The target is a DUF739 domain-containing protein from Eubacteriales, possibly a single domain of it.

Target sequence: MNKQLLQSYIVKYDGNQKNLAEALGISLSRLNAKMNCYGGAEFTQSEMAFIKARYGLGDEEFNQIFFANLVS

Starting nanobody, numbered sequentially rather than by an antibody scheme: QVQLQESGGGLVQAGGSLRLSCAASGTGYIINLMGWYRQAPGKEREFVATITSGGTAVYADSVKGRFTISRDNAKNTVYLQMNSLKPEDTAVYYCAVTVRRIDDDDDSSDYWGQGTQVTVSS

A model of the two together, with the target as the first chain:
Amino acid sequence: MNKQLLQSYIVKYDGNQKNLAEALGISLSRLNAKMNCYGGAEFTQSEMAFIKARYGLGDEEFNQIFFANLVS
Amino acid sequence: QVQLQESGGGLVQAGGSLRLSCAASGTGYIINLMGWYRQAPGKEREFVATITSGGTAVYADSVKGRFTISRDNAKNTVYLQMNSLKPEDTAVYYCAVTVRRIDDDDDSSDYWGQGTQVTVSS
Repeated sequence: MNKQLLQSYIVKYDGNQKNLAEALGISLSRLNAKMNCYGGAEFTQSEMAFIKARYGLGDEEFNQIFFANLVS
Repeated sequence: QVQLQESGGGLVQAGGSLRLSCAASGTGYIINLMGWYRQAPGKEREFVATITSGGTAVYADSVKGRFTISRDNAKNTVYLQMNSLKPEDTAVYYCAVTVRRIDDDDDSSDYWGQGTQVTVSS
């Protein structure tokens, strides 16, 4: 996952991570853990789909954020 | 474990309407996101709509203005009202929920229904 790219969309559309966390129904601490992959934390498919729709991401932008290491 | 029961699919003519329902059952979980996905033959599963526990809905561009998602938190049930249906809406529609355990706030899990067929004829 590309944390810095996701953070840029968060700032642009939500202003801060707290607002995204609130929208997802999780704590800010939990959002941070998912963004840093801390303790094996990850976004679920439904959470990623929510973020994609919320920020109006195209397929390319979505893959760059969530699957960057899988794309050559 | 969370169990999902979809209903409301079927065959409808273009321009028609259908309403899908998905009831979630199970104990020990809090349901955060509820939503709908669809998979047409030969295509990958795609996002349709999601609604938060607070009632905020987001939609795929292809269904905005035609589909409405809603939920009844007391019944743990999500609905998809599909109006102005087109043949391109033909797919298996899957209900999905994102949950967390009541006594464990560490991680979220997705649960998926078995799907209900929607067929829109021209």

All structures and effects here were computed by comparing predicted interfaces, and none was measured.

## Variant 1: L33F and S108L

L33F put an aromatic ring in CDR1, and S108L replaced a CDR3 hydroxyl with a hydrophobic side chain. The starting design had no reliable pose, so neither old residue had known contacts. Were the binder to take on both edits, the predicted result would be a loss of binding. The variant also lacked a reliable pose, leaving no contacts to explain the loss.

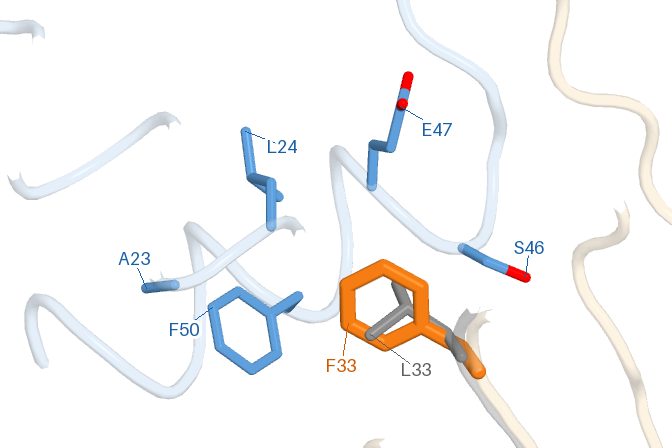
L33F near target Ala23, Leu24, Ser46, Glu47 and Phe50, with the old side chain gray, the new one orange and target residues blue. Here and below, any dashes link polar atoms that lie close in one sampled model; the description keeps to bonds found in a majority of the models.

## Variant 2: Y59I and S108G

Y59I removed a CDR2 aromatic ring and S108G a CDR3 side chain, neither with an assignable target partner. Association was predicted to be disfavored relative to the starting design. The pose remained uncertain, and so did the cause.

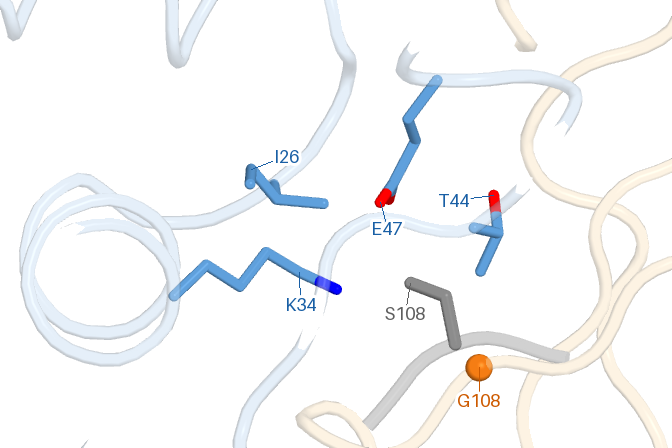
S108G near target Ile26, Lys34, Thr44 and Glu47.

## Variant 3: D110G

D110G removed a carboxylate late in CDR3, where contacts were still undefined. The edit compromised predicted affinity. Glycine may have loosened the loop, but no dependable pose emerged to support that.

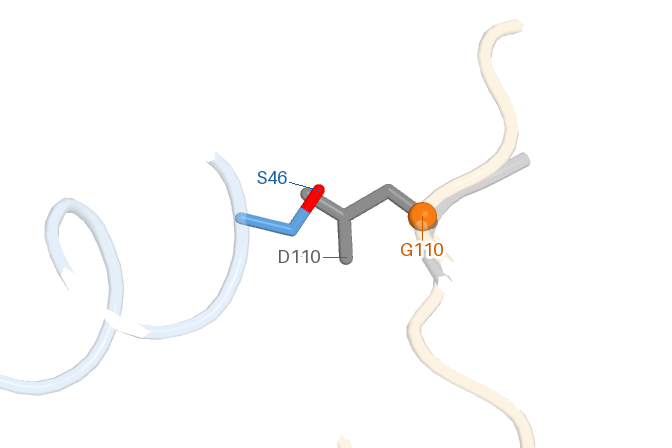
D110G near target Ser46, with the old binder laid onto the new pose.

## Variant 4: N32L

N32L exchanged a CDR1 amide with no established partner for a hydrocarbon of similar size. It was expected to weaken binding. The placement again stayed unresolved, and the starting design remained the best so far.

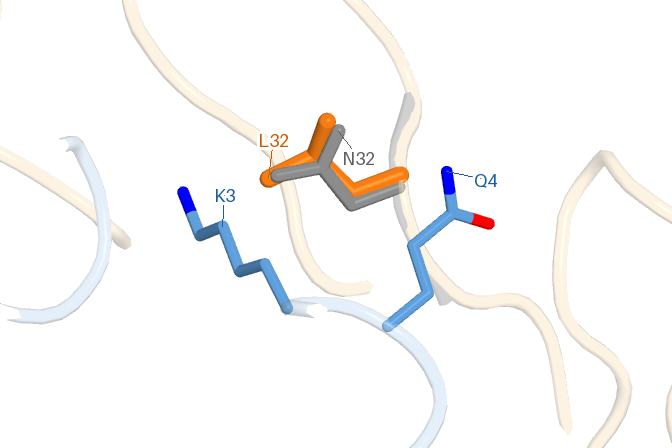
N32L near target Lys3 and Gln4, with the old binder laid onto the new pose.

## Variant 5: I102P and S108T

I102P introduced a proline into CDR3, and S108T added a methyl group beside a hydroxyl in the same loop. Neither old residue had defined contacts. Versus the starting design, this variant was predicted to be a far stronger binder, and both edits were carried forward.

A credible pose appeared, with binder Thr108 hydrogen bonding to target Lys34 and Glu47, while Pro102 made no consistent contact. Proline restricts the backbone and threonine's branching limits its motion, so either or both may have settled the loop into a suitable shape.

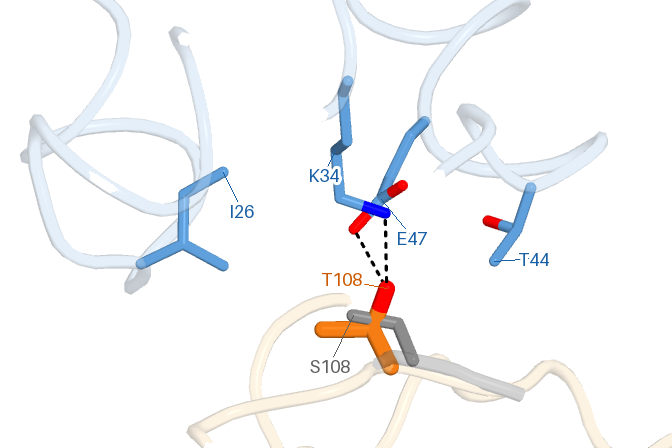
S108T with target Ile26, Lys34, Thr44 and Glu47.

## Variant 6: L33E and A96L

L33E charged a CDR1 leucine that rested against target Ser46, Glu47 and Phe50. A96L enlarged a CDR3 residue that only grazed Ser46. The predicted verdict was a severely impaired binder relative to the best design so far.

The pose became unreliable. A carboxylate beside target Glu47 and a hydrophobic ring was plausibly costly, though Leu96 could also have crowded the base of CDR3.

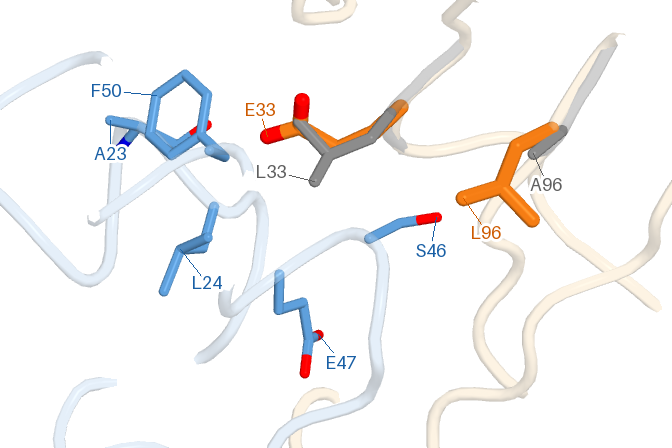
L33E and A96L near target Ala23, Leu24, Ser46, Glu47 and Phe50, with the variant laid onto the earlier pose.

## Variant 7: T52M and R100L

T52M lengthened a CDR2 residue lying against target Phe50. R100L replaced a CDR3 arginine that hydrogen bonded to the backbone of target Gly25 and leaned on Ile26. Were the binder to adopt these edits, a large loss of binding would be expected.

No trustworthy pose remained. Leucine's side chain cannot donate a hydrogen bond, and methionine may have been too long beside Phe50, but the effects could not be separated.

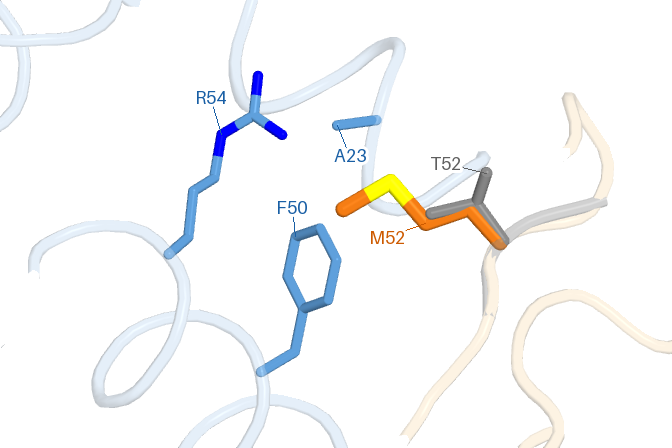
T52M near target Ala23, Phe50 and Arg54, with the variant laid onto the earlier pose.

## Variant 8: T52S and T98L

T52S trimmed a methyl group from the threonine touching target Phe50, and T98L enlarged a CDR3 threonine set against target Glu47. Predicted association was strongly disfavored relative to the best design so far.

The binder again had no clear placement. Serine may have offered the ring too little surface, or leucine may have fitted poorly against the charged glutamate.

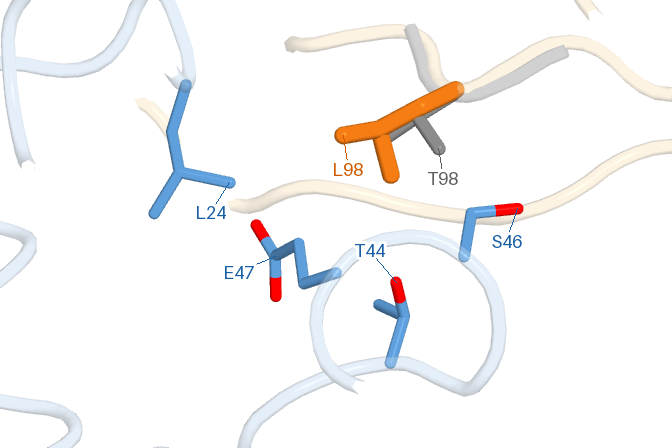
T98L near target Leu24, Thr44, Ser46 and Glu47.

## Variant 9: N32G and T98I

N32G removed the CDR1 side chain at a position that hydrogen bonded to the backbone of target Leu24 and Gly25 and lay against Gly25. T98I swapped a hydroxyl for hydrocarbon beside target Glu47. Together the edits compromised predicted affinity.

The binder moved to a different pose, with Gly32 brushing target Gln4 and Ile98 against Gln7. Losing polar groups at the earlier site probably made it less attractive, although neither edit was isolated.

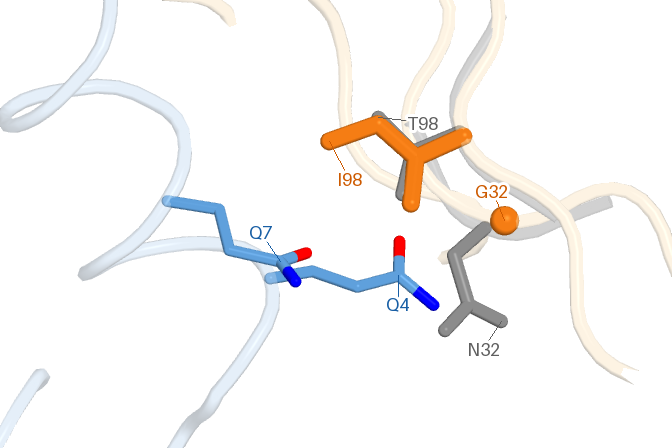
N32G and T98I with target Gln4 and Gln7, with the old binder laid onto the new pose.

## Variant 10: T56E

T56E placed a longer, acidic side chain at a CDR2 position that only just reached target Arg54. It was expected to improve binding and joined the best design so far.

Binder Glu56 formed a salt bridge with Arg54 and lay against Phe50, one helical turn away. Glutamate probably suited both, offering its methylene groups to the ring and its charged tip to the arginine.

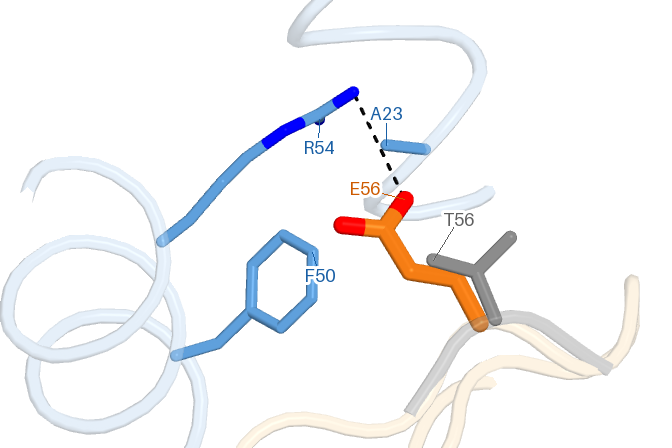
T56E with target Ala23, Phe50 and Arg54.

## Variant 11: T50M and V58D

In CDR2, T50M lengthened a residue touching target Phe50, while V58D charged a valine nestled against Phe50, Ala53 and Arg54. Versus the best design so far, now carrying Glu56, this was probably a much weaker binder.

Binder Met50 reached both Ser46 and Phe50, but Asp58 touched only Ala53, with no salt bridge to Arg54. Binder Leu33 also lost Ser46, and Glu56 lost Phe50. Aspartate likely made a poor cover for the nonpolar patch, and methionine may have displaced its neighbors.

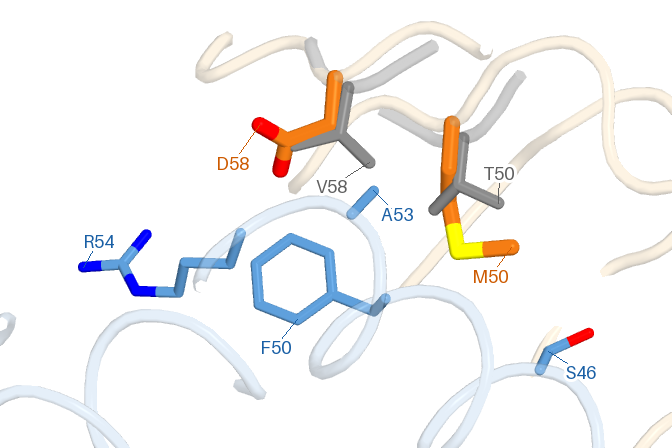
V58D and T50M with target Ser46, Phe50, Ala53 and Arg54.

## Variant 12: N32T

N32T substituted a shorter, branched polar residue for the asparagine bonded to the backbone of target Leu24 and Gly25. The predicted verdict was a greatly impaired binder.

This edit alone left the pose undefined. Polarity was apparently not enough: the reach and geometry of the amide probably mattered where the target's helix ends and its loop begins.

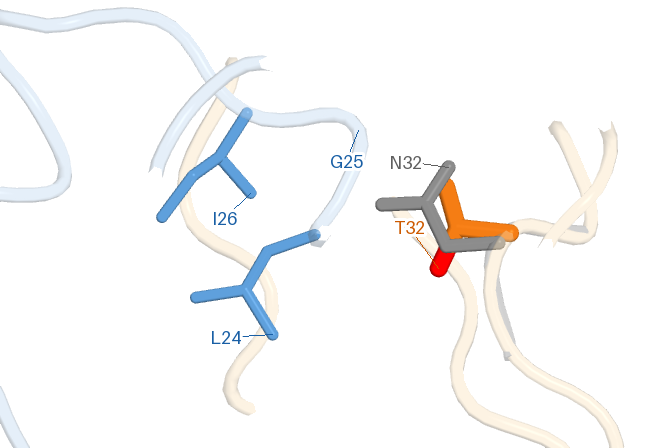
N32T near target Leu24, Gly25 and Ile26, with the variant laid onto the earlier pose.

## Variant 13: N32Y and T98K

N32Y put a bulky ring at the position bonded to target Leu24 and Gly25, and T98K put a positive charge at the one touching Glu47. Were the binder to carry both, the modelled result would be a steep loss of binding.

The pose shifted, bringing Tyr32 against target Gln4 and Lys98 against Gln7. Lysine did not pair with Glu47 despite its opposite charge. It may have been too long, although losing Asn32 could have been enough to explain the result.

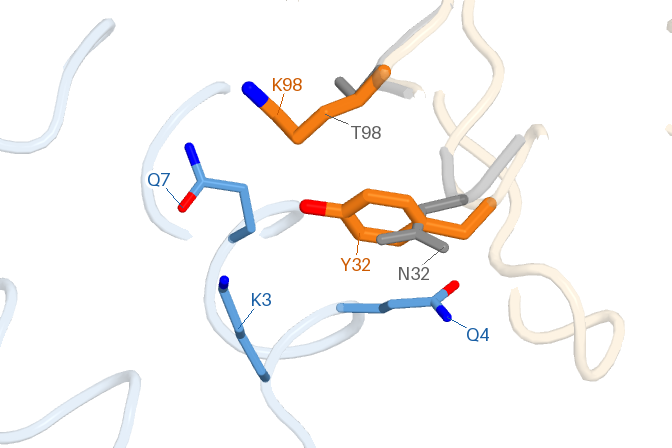
N32Y and T98K near target Lys3, Gln4 and Gln7, with the old binder laid onto the new pose.

## Variant 14: N32L and T108G

N32L removed the amide at target Leu24 and Gly25, while T108G removed the hydroxyl linking target Lys34 and Glu47. Association was computed to be heavily disfavored relative to the best design so far.

In an altered pose, Leu32 met target Gln4 and Gly108 had no lasting partner. Giving up hydrogen bonds in both CDR1 and CDR3 probably left too little to hold the earlier orientation.

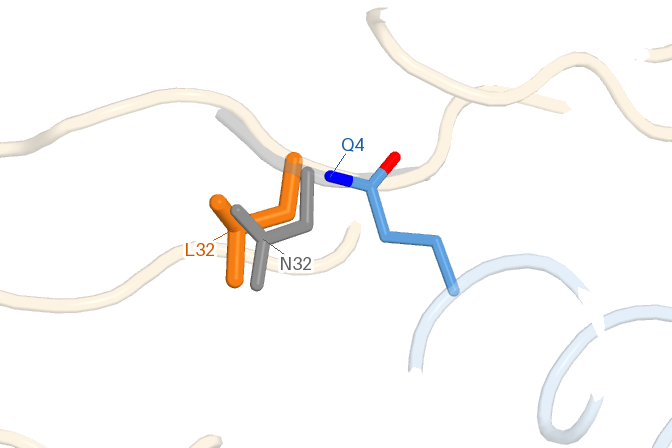
N32L with target Gln4, with the old binder laid onto the new pose.

## Variant 15: T98H and T108Y

T98H and T108Y put rings in place of CDR3 threonines, the first resting on target Glu47 and the second hydrogen bonded to Glu47 and Lys34. The pair sharply compromised predicted affinity.

The binder repositioned, with His98 skimming target Val11 and Tyr108 making no stable contact. Both rings can hydrogen bond, so size and shape around Glu47 were the likelier problem.

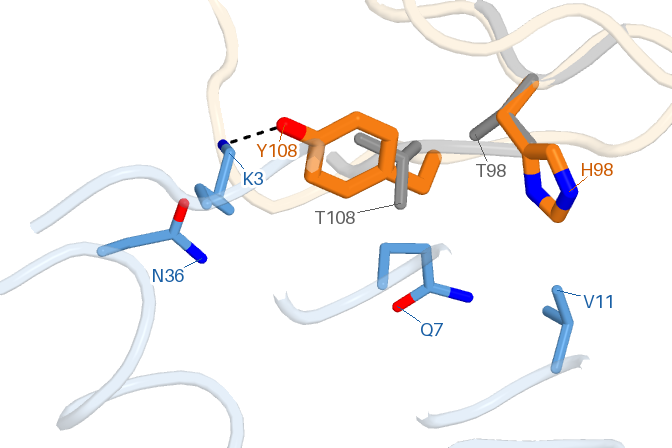
T108Y and T98H near target Lys3, Gln7, Val11 and Asn36, with the old binder laid onto the new pose.

## Variant 16: D105Q and D106H

D105Q and D106H replaced adjacent aspartates in the acidic stretch of CDR3. Binder Asp105 had a salt bridge and a backbone hydrogen bond with target Arg30, while Asp106 lightly touched Ser27 and Arg30. The edits were expected to improve binding, and both were kept.

Gln105 now only grazed Arg30, but His106 hydrogen bonded to it through the backbone. Binder Asp104 gained a similar bond to Arg30 and a hydrogen bond to Ser27, and Asp107 gained a salt bridge with Lys34. Thinning the negative charge may have eased repulsion within the loop, letting the remaining aspartates engage better.

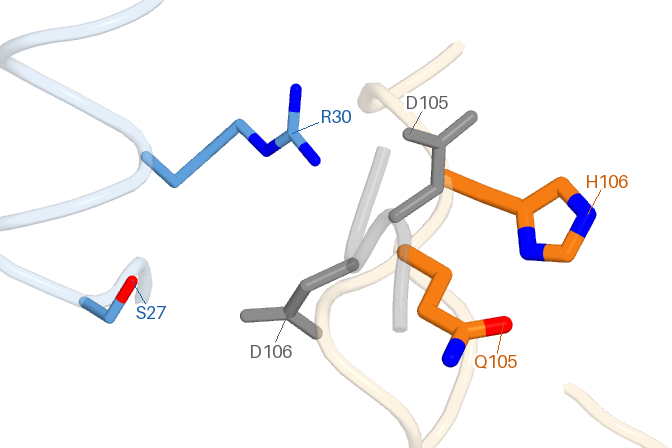
D105Q and D106H with target Ser27 and Arg30.

## What the predictions favor

The best design overall carried T56E, I102P, D105Q, D106H and S108T. It had a confidently modelled interface and was predicted to bind far better than the start.

Final sequence: QVQLQESGGGLVQAGGSLRLSCAASGTGYIINLMGWYRQAPGKEREFVATITSGGEAVYADSVKGRFTISRDNAKNTVYLQMNSLKPEDTAVYYCAVTVRRPDDQHDTSDYWGQGTQVTVSS

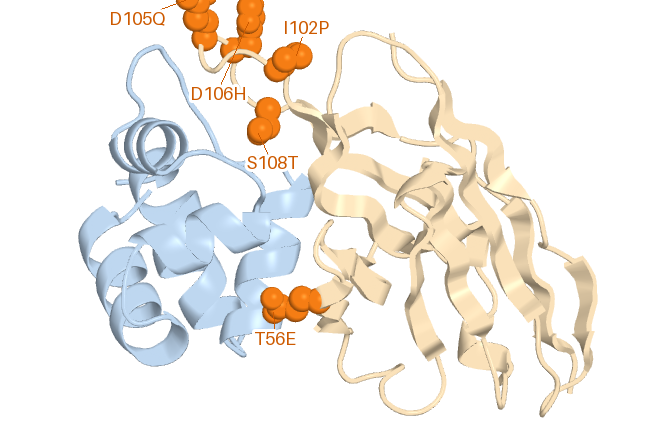
The final complex, with the target pale blue, the binder pale orange and side chains changed from the start as orange spheres.

On the target helix from Gln45 to Arg54, the predictions favored compact, uncharged side chains around Phe50: binder Leu33, Thr50, Thr52 and Val58, with Glu56 at the edge reaching Arg54. The binder's framework contributed too, with Tyr37 and Phe47 against Ala49, and Arg45 and Trp112 at Gln45.

Elsewhere they favored well-placed polar groups. Binder Asn32 and Arg100 hydrogen bonded to the target backbone around Gly25, while Asp104 and Asp107 paired with Arg30, and Asp107 also with Lys34. Small threonines at binder positions 98 and 108 suited target Glu47, and Asp110 hydrogen bonded along Thr44 to Ser46. Pro102, which arrived with Thr108, may have helped by shaping CDR3.

The predictions argued most directly against replacing Asn32. With less certainty, since these edits came in pairs, they disfavored bulk at binder positions 98 and 108, acids at 33 and 58, and methionine at 50 and 52. Negative charge appeared useful where it could reach a basic target residue without crowding other acids or replacing a nonpolar contact.